Tuning a nanobody against a HEPN domain-containing protein

The target is a HEPN domain-containing protein from the Bacteroidota/Chlorobiota group, and the sequence used may be just one domain of it.

Target sequence: MNKSIDDLIKYRIERAFETLADARILADNSSWNSCINRLYYASFYCINALLIKNNIRTHTHNGCKSKFHAEFVKTGIIDKNFGKLYSDLFDWRQEGDYADFIAFDQTTVVPLLEQTENLIKAIEKLLK

Starting nanobody sequence: QVQLVESGGGLVQAGGSLRLSCAASGRTSSLDAVGWFRQAPGKEREIVGAIILVYGAIYYADSVRGRVTISRDYAQNTVYLQMNSLKPEDTAVYYCAAAEYVRLIRAYRPEEYDYWGQGTQVTVSS

Predicted starting complex, target first:
């Protein structure tokens, strides 16, 4: 890979971990909806890095999700449980104003936080 | 194909506690979520709480938050609903339901659930 592509991939992974750290701070302050929003973007950044590494271009959040599922989840390269995690987190970005039907607390958010960290680490391993 | 059997219902005084059990049998490894629902006479079936089995995220309805706890026993394929500080308005038939797939944001919806138990009556006297 040329130097600028490798730098972009590295930057995306670093951004994923930084965003996860932001999510942990939000959880510590019981800001559950904001925490989930940060978990989505942490997942998005590492998945974007994986797509860039594999020469897969996307222009939208929906495109990113579609390509991730088709190329990595359905093929078994990424555990199907991480595919479900990303879909569940993606729903919050789409339905933020309609989340009146679900109220979150630590019993919902802490398990998602743990799985998001696991996803980032799994992708980081694939990028080596 | 999954069968669900609820137990633990009964009559309890206001302020009391009950633990409901949902025993699952059959092809339980395909399940994504278990939900507890309730239906009072003349009302629609409503969510009490749900657990996403793969990562253990739990949702509770606002009307019961702080008073109920969902837990599971993996060895016995059983999900529990512990209910504390019970009120007369908690009187209902309580149902266990299971889904092969459900998005977390939609887990409150009864139509997302594929399998249903027969229900267990909970009656809270004043």
């Amino acid at each position: 890979m040329n130097k600028s592509i490798d730098d972009l991939i590295k930057y995306r992974i670093e951004r994923a971990f930084e965003t996860l750290a932001d999510a942990r701070i939000l959880a510590d302050n019981s800001s559950w909806n904001s925490c989930i929003n940060r978990l989505y973007y942490a997942s998005f950044y590492c998945i974007n890095a994986l797509l860039i590494k594999n020469n897969i271009r996307t222009h939208t959040h929906n495109g990113c999700k579609s390509k991730f599922h088709a190329e990595f989840v359905k093929t078994g390269i990424i555990d199907k449980n991480f595919g479900k995690l990303y879909s569940d987190l993606f729903d919050w970005r789409q339905e933020g104003d309609y989340a009146d039907f679900i109220a979150f607390d630590q019993t919902t958010v802490v398990p998602l936080l743990e799985q998001t960290e696991n996803l980032i680490k799994a992708i980081e391993k694939l990028l080596k | 194909q999954v069968q669900l059997v609820e137990s633990g219902g009964g009559l309890v005084q206001a302020g009391g506690s009950l633990r409901l059990s949902c025993a699952a049998s059959g092809r339980t490894s395909s399940l994504d979520a278990v939900g507890w629902f309730r239906q009072a006479p003349g009302k629609e079936r409503e969510i009490v709480g749900a657990i996403i089995l793969v990562y253990g995220a739990i949702y509770y309805a606002d009307s019961v938050r702080g008073r109920v706890t969902i837990s599971r026993d993996y060895a016995q394929n059983t999900v529990y609903l512990q209910m504390n500080s019970l009120k007369p308005e908690d009187t209902a038939v309580y149902y266990c339901a299971a889904a092969e797939y459900v998005r977390l944001i939609r887990a409150y919806r009864p139509e997302e659930y594929d399998y249903w138990g027969q229900g267990t009556q909970v009656t809270v006297s004043s």

Numbering is sequential along each chain and follows no antibody scheme. The site on the target is mostly helical, running from Lys84, Asp88, Asp91 and Trp92 past Glu95, Tyr98 and Phe101, through a loop bearing Ile102 and Phe104, and into a helix with Thr108 and Leu112. The nanobody lays CDR3 across the acidic stretch and CDR2 against the latter helix, while CDR1 reaches Lys84. All structures and outcomes here are computed predictions, and none has been measured.

1. The first candidate changes alanine 57 to serine in CDR2 and isoleucine 105 to phenylalanine in CDR3, and is predicted to be neutral. Ser57 adds a hydrogen bond to the backbone of target Thr108. Phe105 leaves the target's Asp91 and Glu95 for its Ile36 and Phe104. Gains and losses may cancel, and the starting design remains the template, the running best on which each candidate is built.

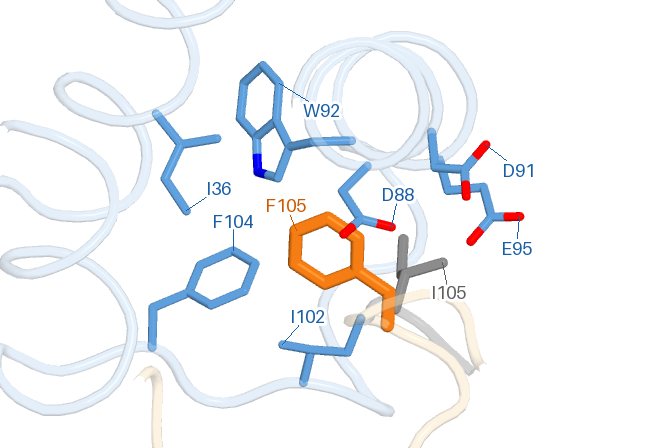
Isoleucine 105 to phenylalanine, with the old side chain gray, the new one orange, and target residues including Ile36, Trp92 and Phe104 blue. Only one of the repeated predictions is pictured each time, with dashes for its possible hydrogen bonds; the description keeps to bonds found in a majority of the models.

2. Changing valine 102 to asparagine in CDR3 has a strongly negative predicted effect. The valine hydrogen-bonds to target Lys84 through its backbone, which asparagine could also do, yet the candidate cannot be placed reliably on the target. The contacts do not explain the loss.

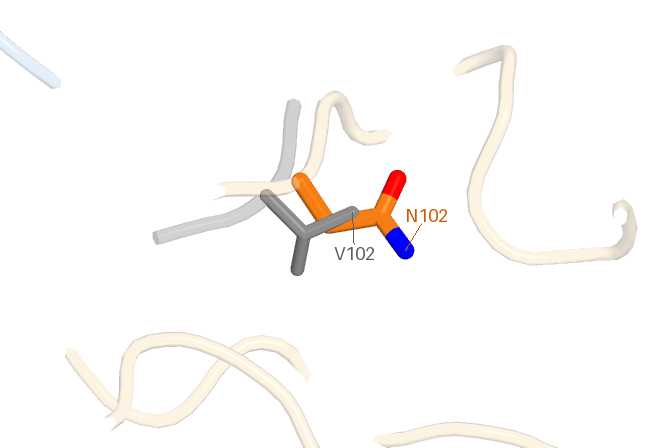
Valine 102 to asparagine, with no target residue near enough to be drawn.

3. With tyrosine 55 to serine in CDR2, the modelled interface deteriorates sharply. Tyr55 hydrogen-bonds to target Asp88 while resting against Leu112 and Gln115 on the neighbouring helix. No trustworthy binding mode emerges with serine, which is probably too short to span that gap.

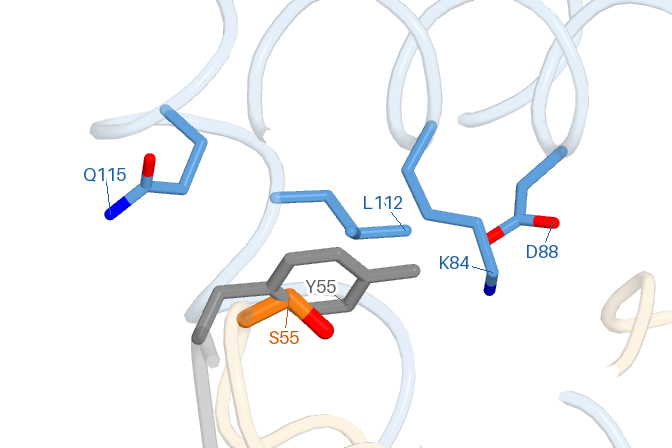
Tyrosine 55 to serine, beside target Lys84, Asp88, Leu112 and Gln115.

4. Two CDR3 replacements, tyrosine 101 to tryptophan and leucine 104 to arginine, are together predicted to be highly deleterious. In the template, Tyr101 leans on target Lys84, and Leu104 sits among the target's Asp88, Trp92, Thr108 and Leu112. A long, charged side chain may fit poorly in that partly hydrophobic space, but the candidate's position is uncertain and either change could be responsible.

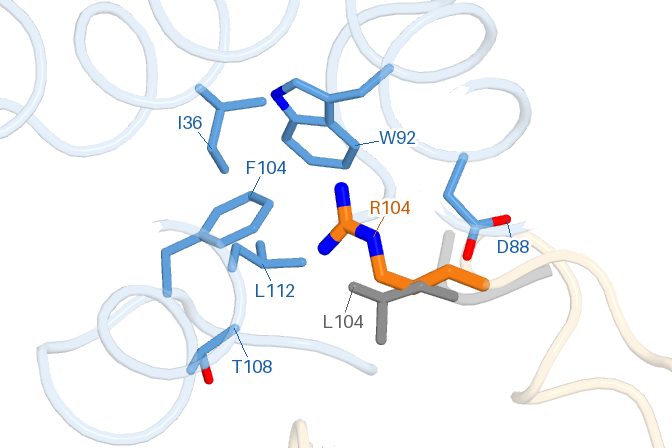
Leucine 104 to arginine, among target Asp88, Trp92, Thr108 and Leu112.

5. Pairing valine 102 to isoleucine with leucine 104 to phenylalanine, both in CDR3, has a negative predicted effect. The backbone hydrogen bonds to target Lys84 and Asp88 survive, but the new ring lacks leucine's contact with target Leu112. Binder Tyr101 also loses its packing against Lys84, as does Arg103 against target Ser87 and Asp91. Extra bulk at either position may be nudging the loop out of place.

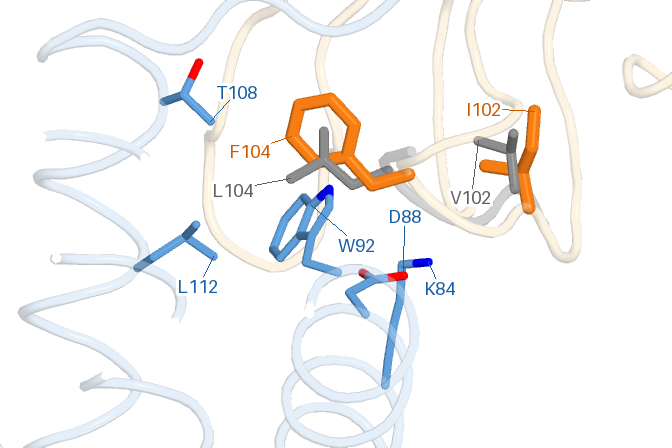
Leucine 104 to phenylalanine and valine 102 to isoleucine, with target Lys84, Asp88 and Trp92.

6. On changing tyrosine 59 to leucine in CDR2, the modelled interface improves. Tyrosine touches only Ile102 on the target, whereas leucine also reaches its Phe104 and Thr108, suggesting that a branched aliphatic side chain nestles better into this hydrophobic patch. Binder Ile105 lets go of target Ile102, while Tyr55 gains contact with Lys84. This candidate becomes the template.

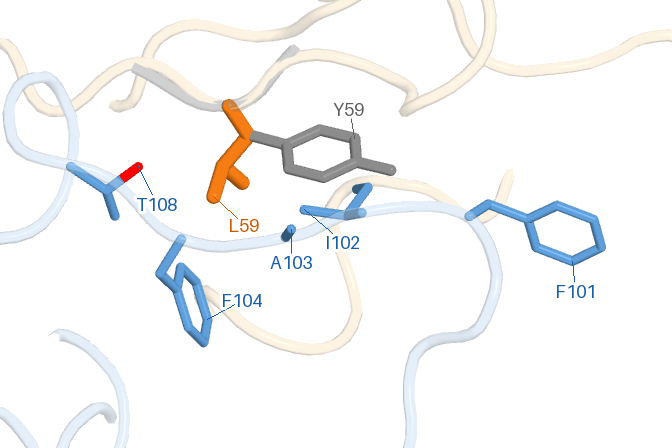
Tyrosine 59 to leucine, against target Ile102, Phe104 and Thr108.

7. In CDR1, aspartate 32 to valine is predicted to be deleterious. Valine still touches target Lys84 but cannot form aspartate's salt bridge to it, which is the likely cost. Binder Tyr55 also loses contact with that lysine.

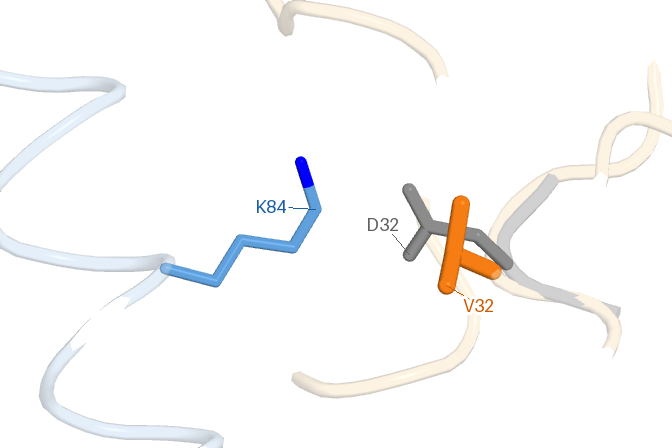
Aspartate 32 to valine, next to target Lys84.

8. For aspartate 32 to leucine, the predicted effect is also negative. Again contact with target Lys84 persists without the salt bridge. Binder Arg103 gains an ion pair with target Glu95 and moves clear of the like-charged Lys65, but stops packing against Ser87 and Asp91. Both replacements at position 32 suggest that hydrophobic contact is a poor substitute for the negative charge.

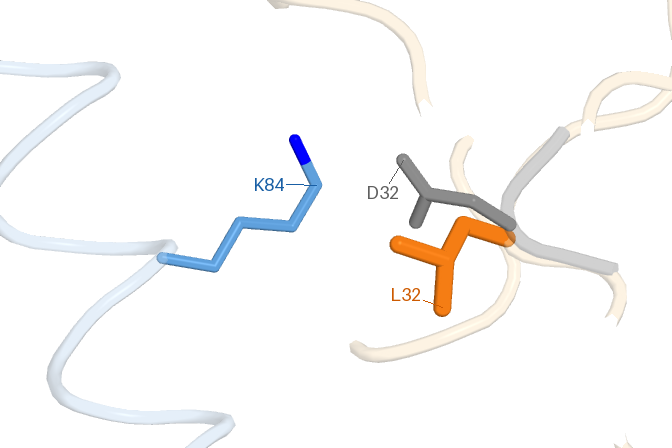
Aspartate 32 to leucine, next to target Lys84.

9. This candidate returns leucine 59 to tyrosine and changes arginine 103 to serine in CDR3, and the modelled interface deteriorates severely. No dependable complex is predicted. Serine cannot reproduce the arginine's salt bridge to target Asp91, a plausible cause, but the reversion also undoes an earlier gain, so the arginine's share is not isolated.

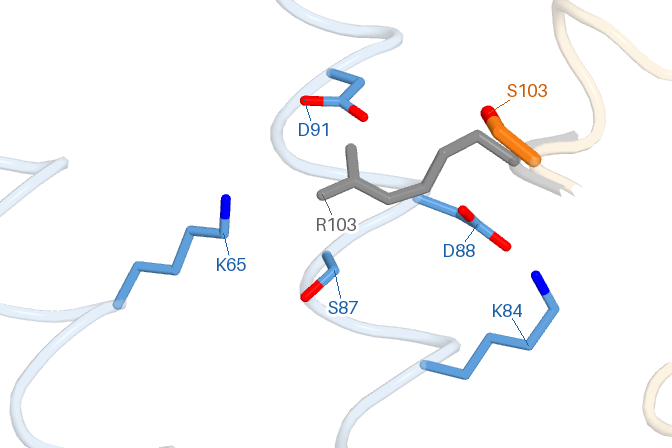
Arginine 103 to serine, near target Lys65, Ser87 and Asp91.

10. Changing tyrosine 55 to lysine is predicted to be strongly deleterious. In the current template, the ring lies against target Lys84, Leu85, Leu112 and Gln115, with a hydrogen bond to Asp88. Lysine could in principle pair with that aspartate, yet no convincing placement results. Taken with the serine result, this suggests that the position needs the ring's broad surface as well as a polar tip.

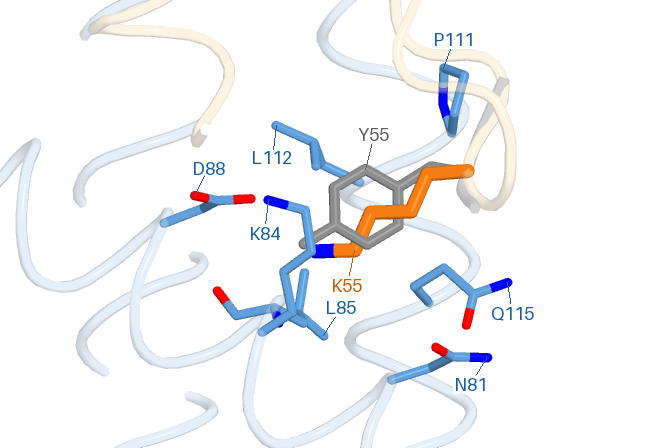
Tyrosine 55 to lysine, laid onto the earlier design's pose, with target Lys84, Leu85, Asp88, Leu112 and Gln115.

11. Trimming leucine 104 to alanine in CDR3 has a positive predicted effect. Alanine keeps the backbone hydrogen bond and packing with target Asp88, and touches Trp92 where the template's leucine touches Thr108. In CDR2, Tyr55, Ala57 and Ile58 gain packing against target Asp88, Leu112 and Thr107 respectively, although a hydrogen bond to Thr107 and some contact with Lys84 are lost. A small side chain may let both loops settle, consistent with the poorer candidates carrying arginine or phenylalanine here. Ala104 joins Leu59 in the template.

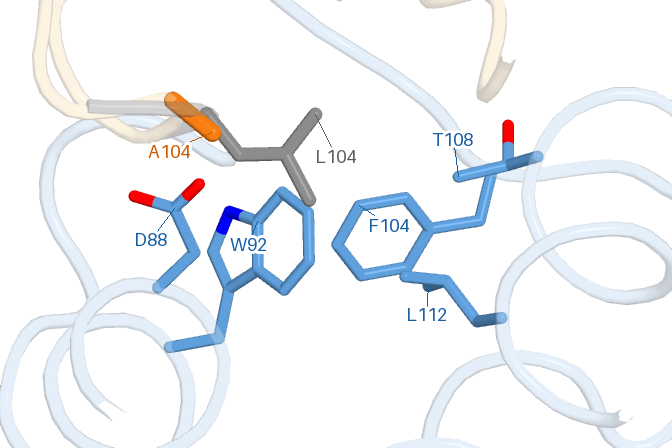
Leucine 104 to alanine, among target Asp88, Trp92, Thr108 and Leu112.

12. Valine 54 to threonine in CDR2, together with isoleucine 105 to serine in CDR3, is predicted to be beneficial. Thr54 touches target Asn81 and Lys84 just as valine does. Ser105 stays against the target's Asp91 and Trp92, gives up Tyr98, and hydrogen-bonds to Glu95 where isoleucine merely packs. A hydroxyl plausibly suits these acidic surroundings, though neither replacement is tested alone. Both are carried into the template.

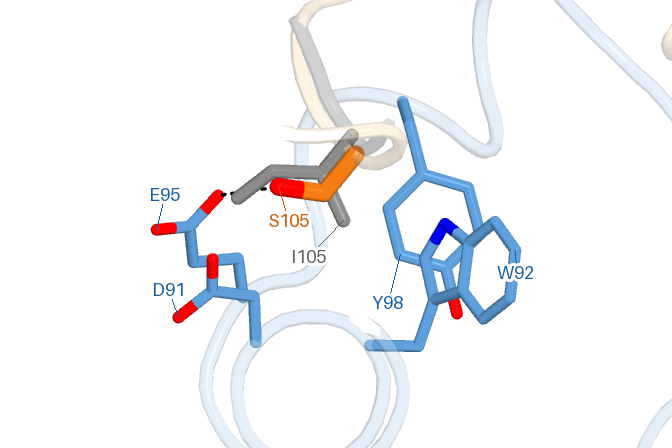
Isoleucine 105 to serine, with target Asp91, Trp92, Glu95 and Tyr98.

13. With isoleucine 52 to tyrosine in CDR2 and tyrosine 101 to glutamine in CDR3, the modelled interface deteriorates greatly. Ile52 only grazes target Lys84, whereas Tyr52 meets Trp92. Gln101 makes no lasting contact in place of the tyrosine's with Lys84. Binder Tyr55 comes away from target Lys84 and Leu85, and Ser105 switches its hydrogen bond from Glu95 to Asp91. A new salt bridge from binder Arg109 to target Asp97 apparently fails to compensate, and either replacement could drive the rearrangement.

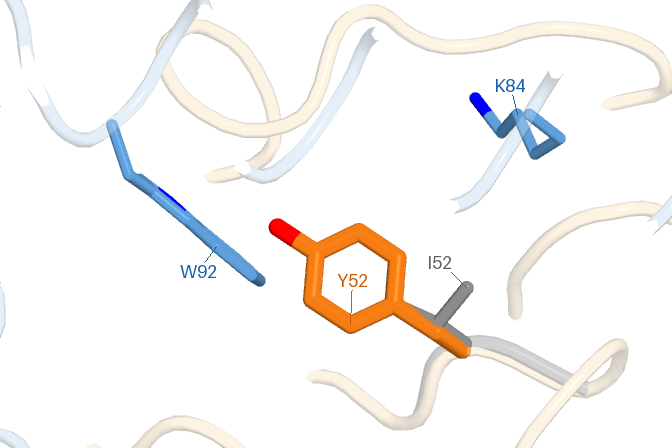
Isoleucine 52 to tyrosine, with target Lys84 and Trp92.

14. The predicted effect of tyrosine 108 to phenylalanine in CDR3 is negative. The template's Tyr108 rests against target Tyr98 and Phe101. Without its hydroxyl, the ring keeps Phe101 but trades Tyr98 for the target's Ile102, and binder Arg106 loses its salt bridge to Glu95. The hydroxyl may help position this part of the loop, although it shows no hydrogen bond to the target.

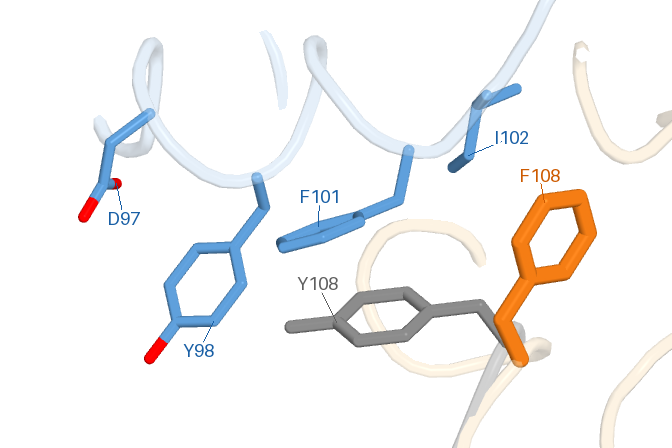
Tyrosine 108 to phenylalanine, beside target Tyr98, Phe101 and Ile102.

15. Combining serine 105 to tryptophan with tyrosine 108 to isoleucine is predicted to be deleterious. Trp105 hydrogen-bonds to target Asp91 and touches Tyr98, but lacks serine's contacts with Trp92 and Glu95. Ile108 shifts from target Tyr98 to Ile102. Binder Arg103 and Arg106 both lose salt bridges to Glu95, and Arg103 approaches the target's positive Lys65. Leaving Glu95 without these partners probably matters, whichever replacement causes it.

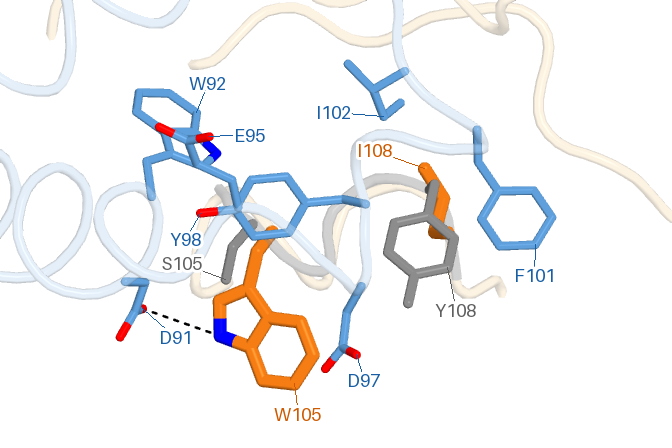
Serine 105 to tryptophan and tyrosine 108 to isoleucine, with target Asp91, Glu95, Tyr98 and Phe101.

16. When the sole replacement is tyrosine 108 to leucine, the modelled interface deteriorates. Leucine touches target Ile102 instead of Tyr98 and Phe101, and the salt bridge from binder Arg106 to Glu95 disappears again. Every candidate lacking Tyr108 loses both that bridge and this position's contact with Tyr98, suggesting that the tyrosine helps hold the loop in register.

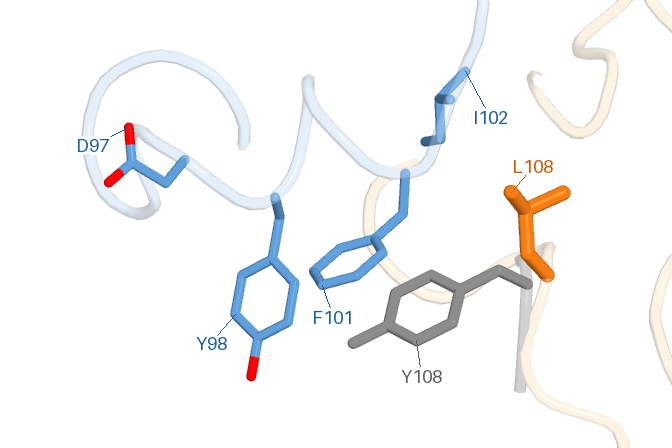
Tyrosine 108 to leucine, beside target Tyr98, Phe101 and Ile102.

The best design overall is candidate 12, which carries valine 54 to threonine, tyrosine 59 to leucine, leucine 104 to alanine and isoleucine 105 to serine. Its interface is modelled with confidence and is predicted to be far better than that of the starting design.

Final nanobody sequence: QVQLVESGGGLVQAGGSLRLSCAASGRTSSLDAVGWFRQAPGKEREIVGAIILTYGAILYADSVRGRVTISRDYAQNTVYLQMNSLKPEDTAVYYCAAAEYVRASRAYRPEEYDYWGQGTQVTVSS

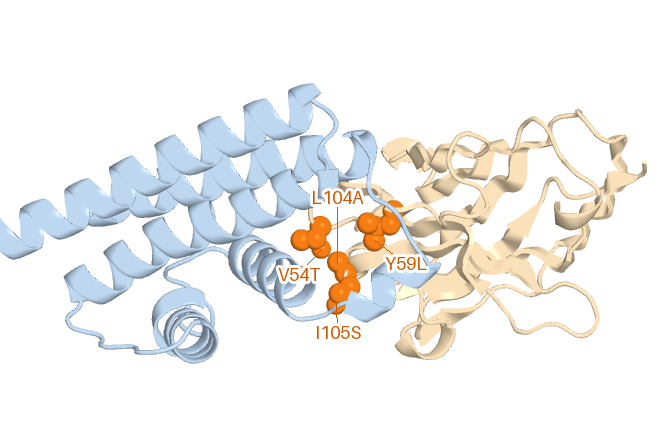
The whole final complex, with the target pale blue, the binder pale orange, and the side chains that differ from the start as orange spheres.

For this target, the predictions favor a binder that complements the site's charges, with Asp32 facing target Lys84, and Arg103 and Arg106 facing the acidic patch of Asp91 and Glu95. They favor tyrosine at binder position 55, spanning target Asp88 and Leu112, and at 108, against target Tyr98 and Phe101. Leucine suits position 59 on the hydrophobic loop, and a small residue suits 104, where the backbone supplies the hydrogen bond. Serine at 105 and threonine at 54 are supported as a pair. Backbone hydrogen bonds from binder Ile58, Tyr60, Asp62 and Val102 complete the modelled interface.

The predictions argue against hydrophobic replacements for Asp32, serine or lysine at 55, asparagine at 102, and nonpolar substitutes for Tyr108. With less certainty, because these changes come paired with others, they also disfavor bulky side chains at 52 and 104 and the loss of Tyr101 or Arg103.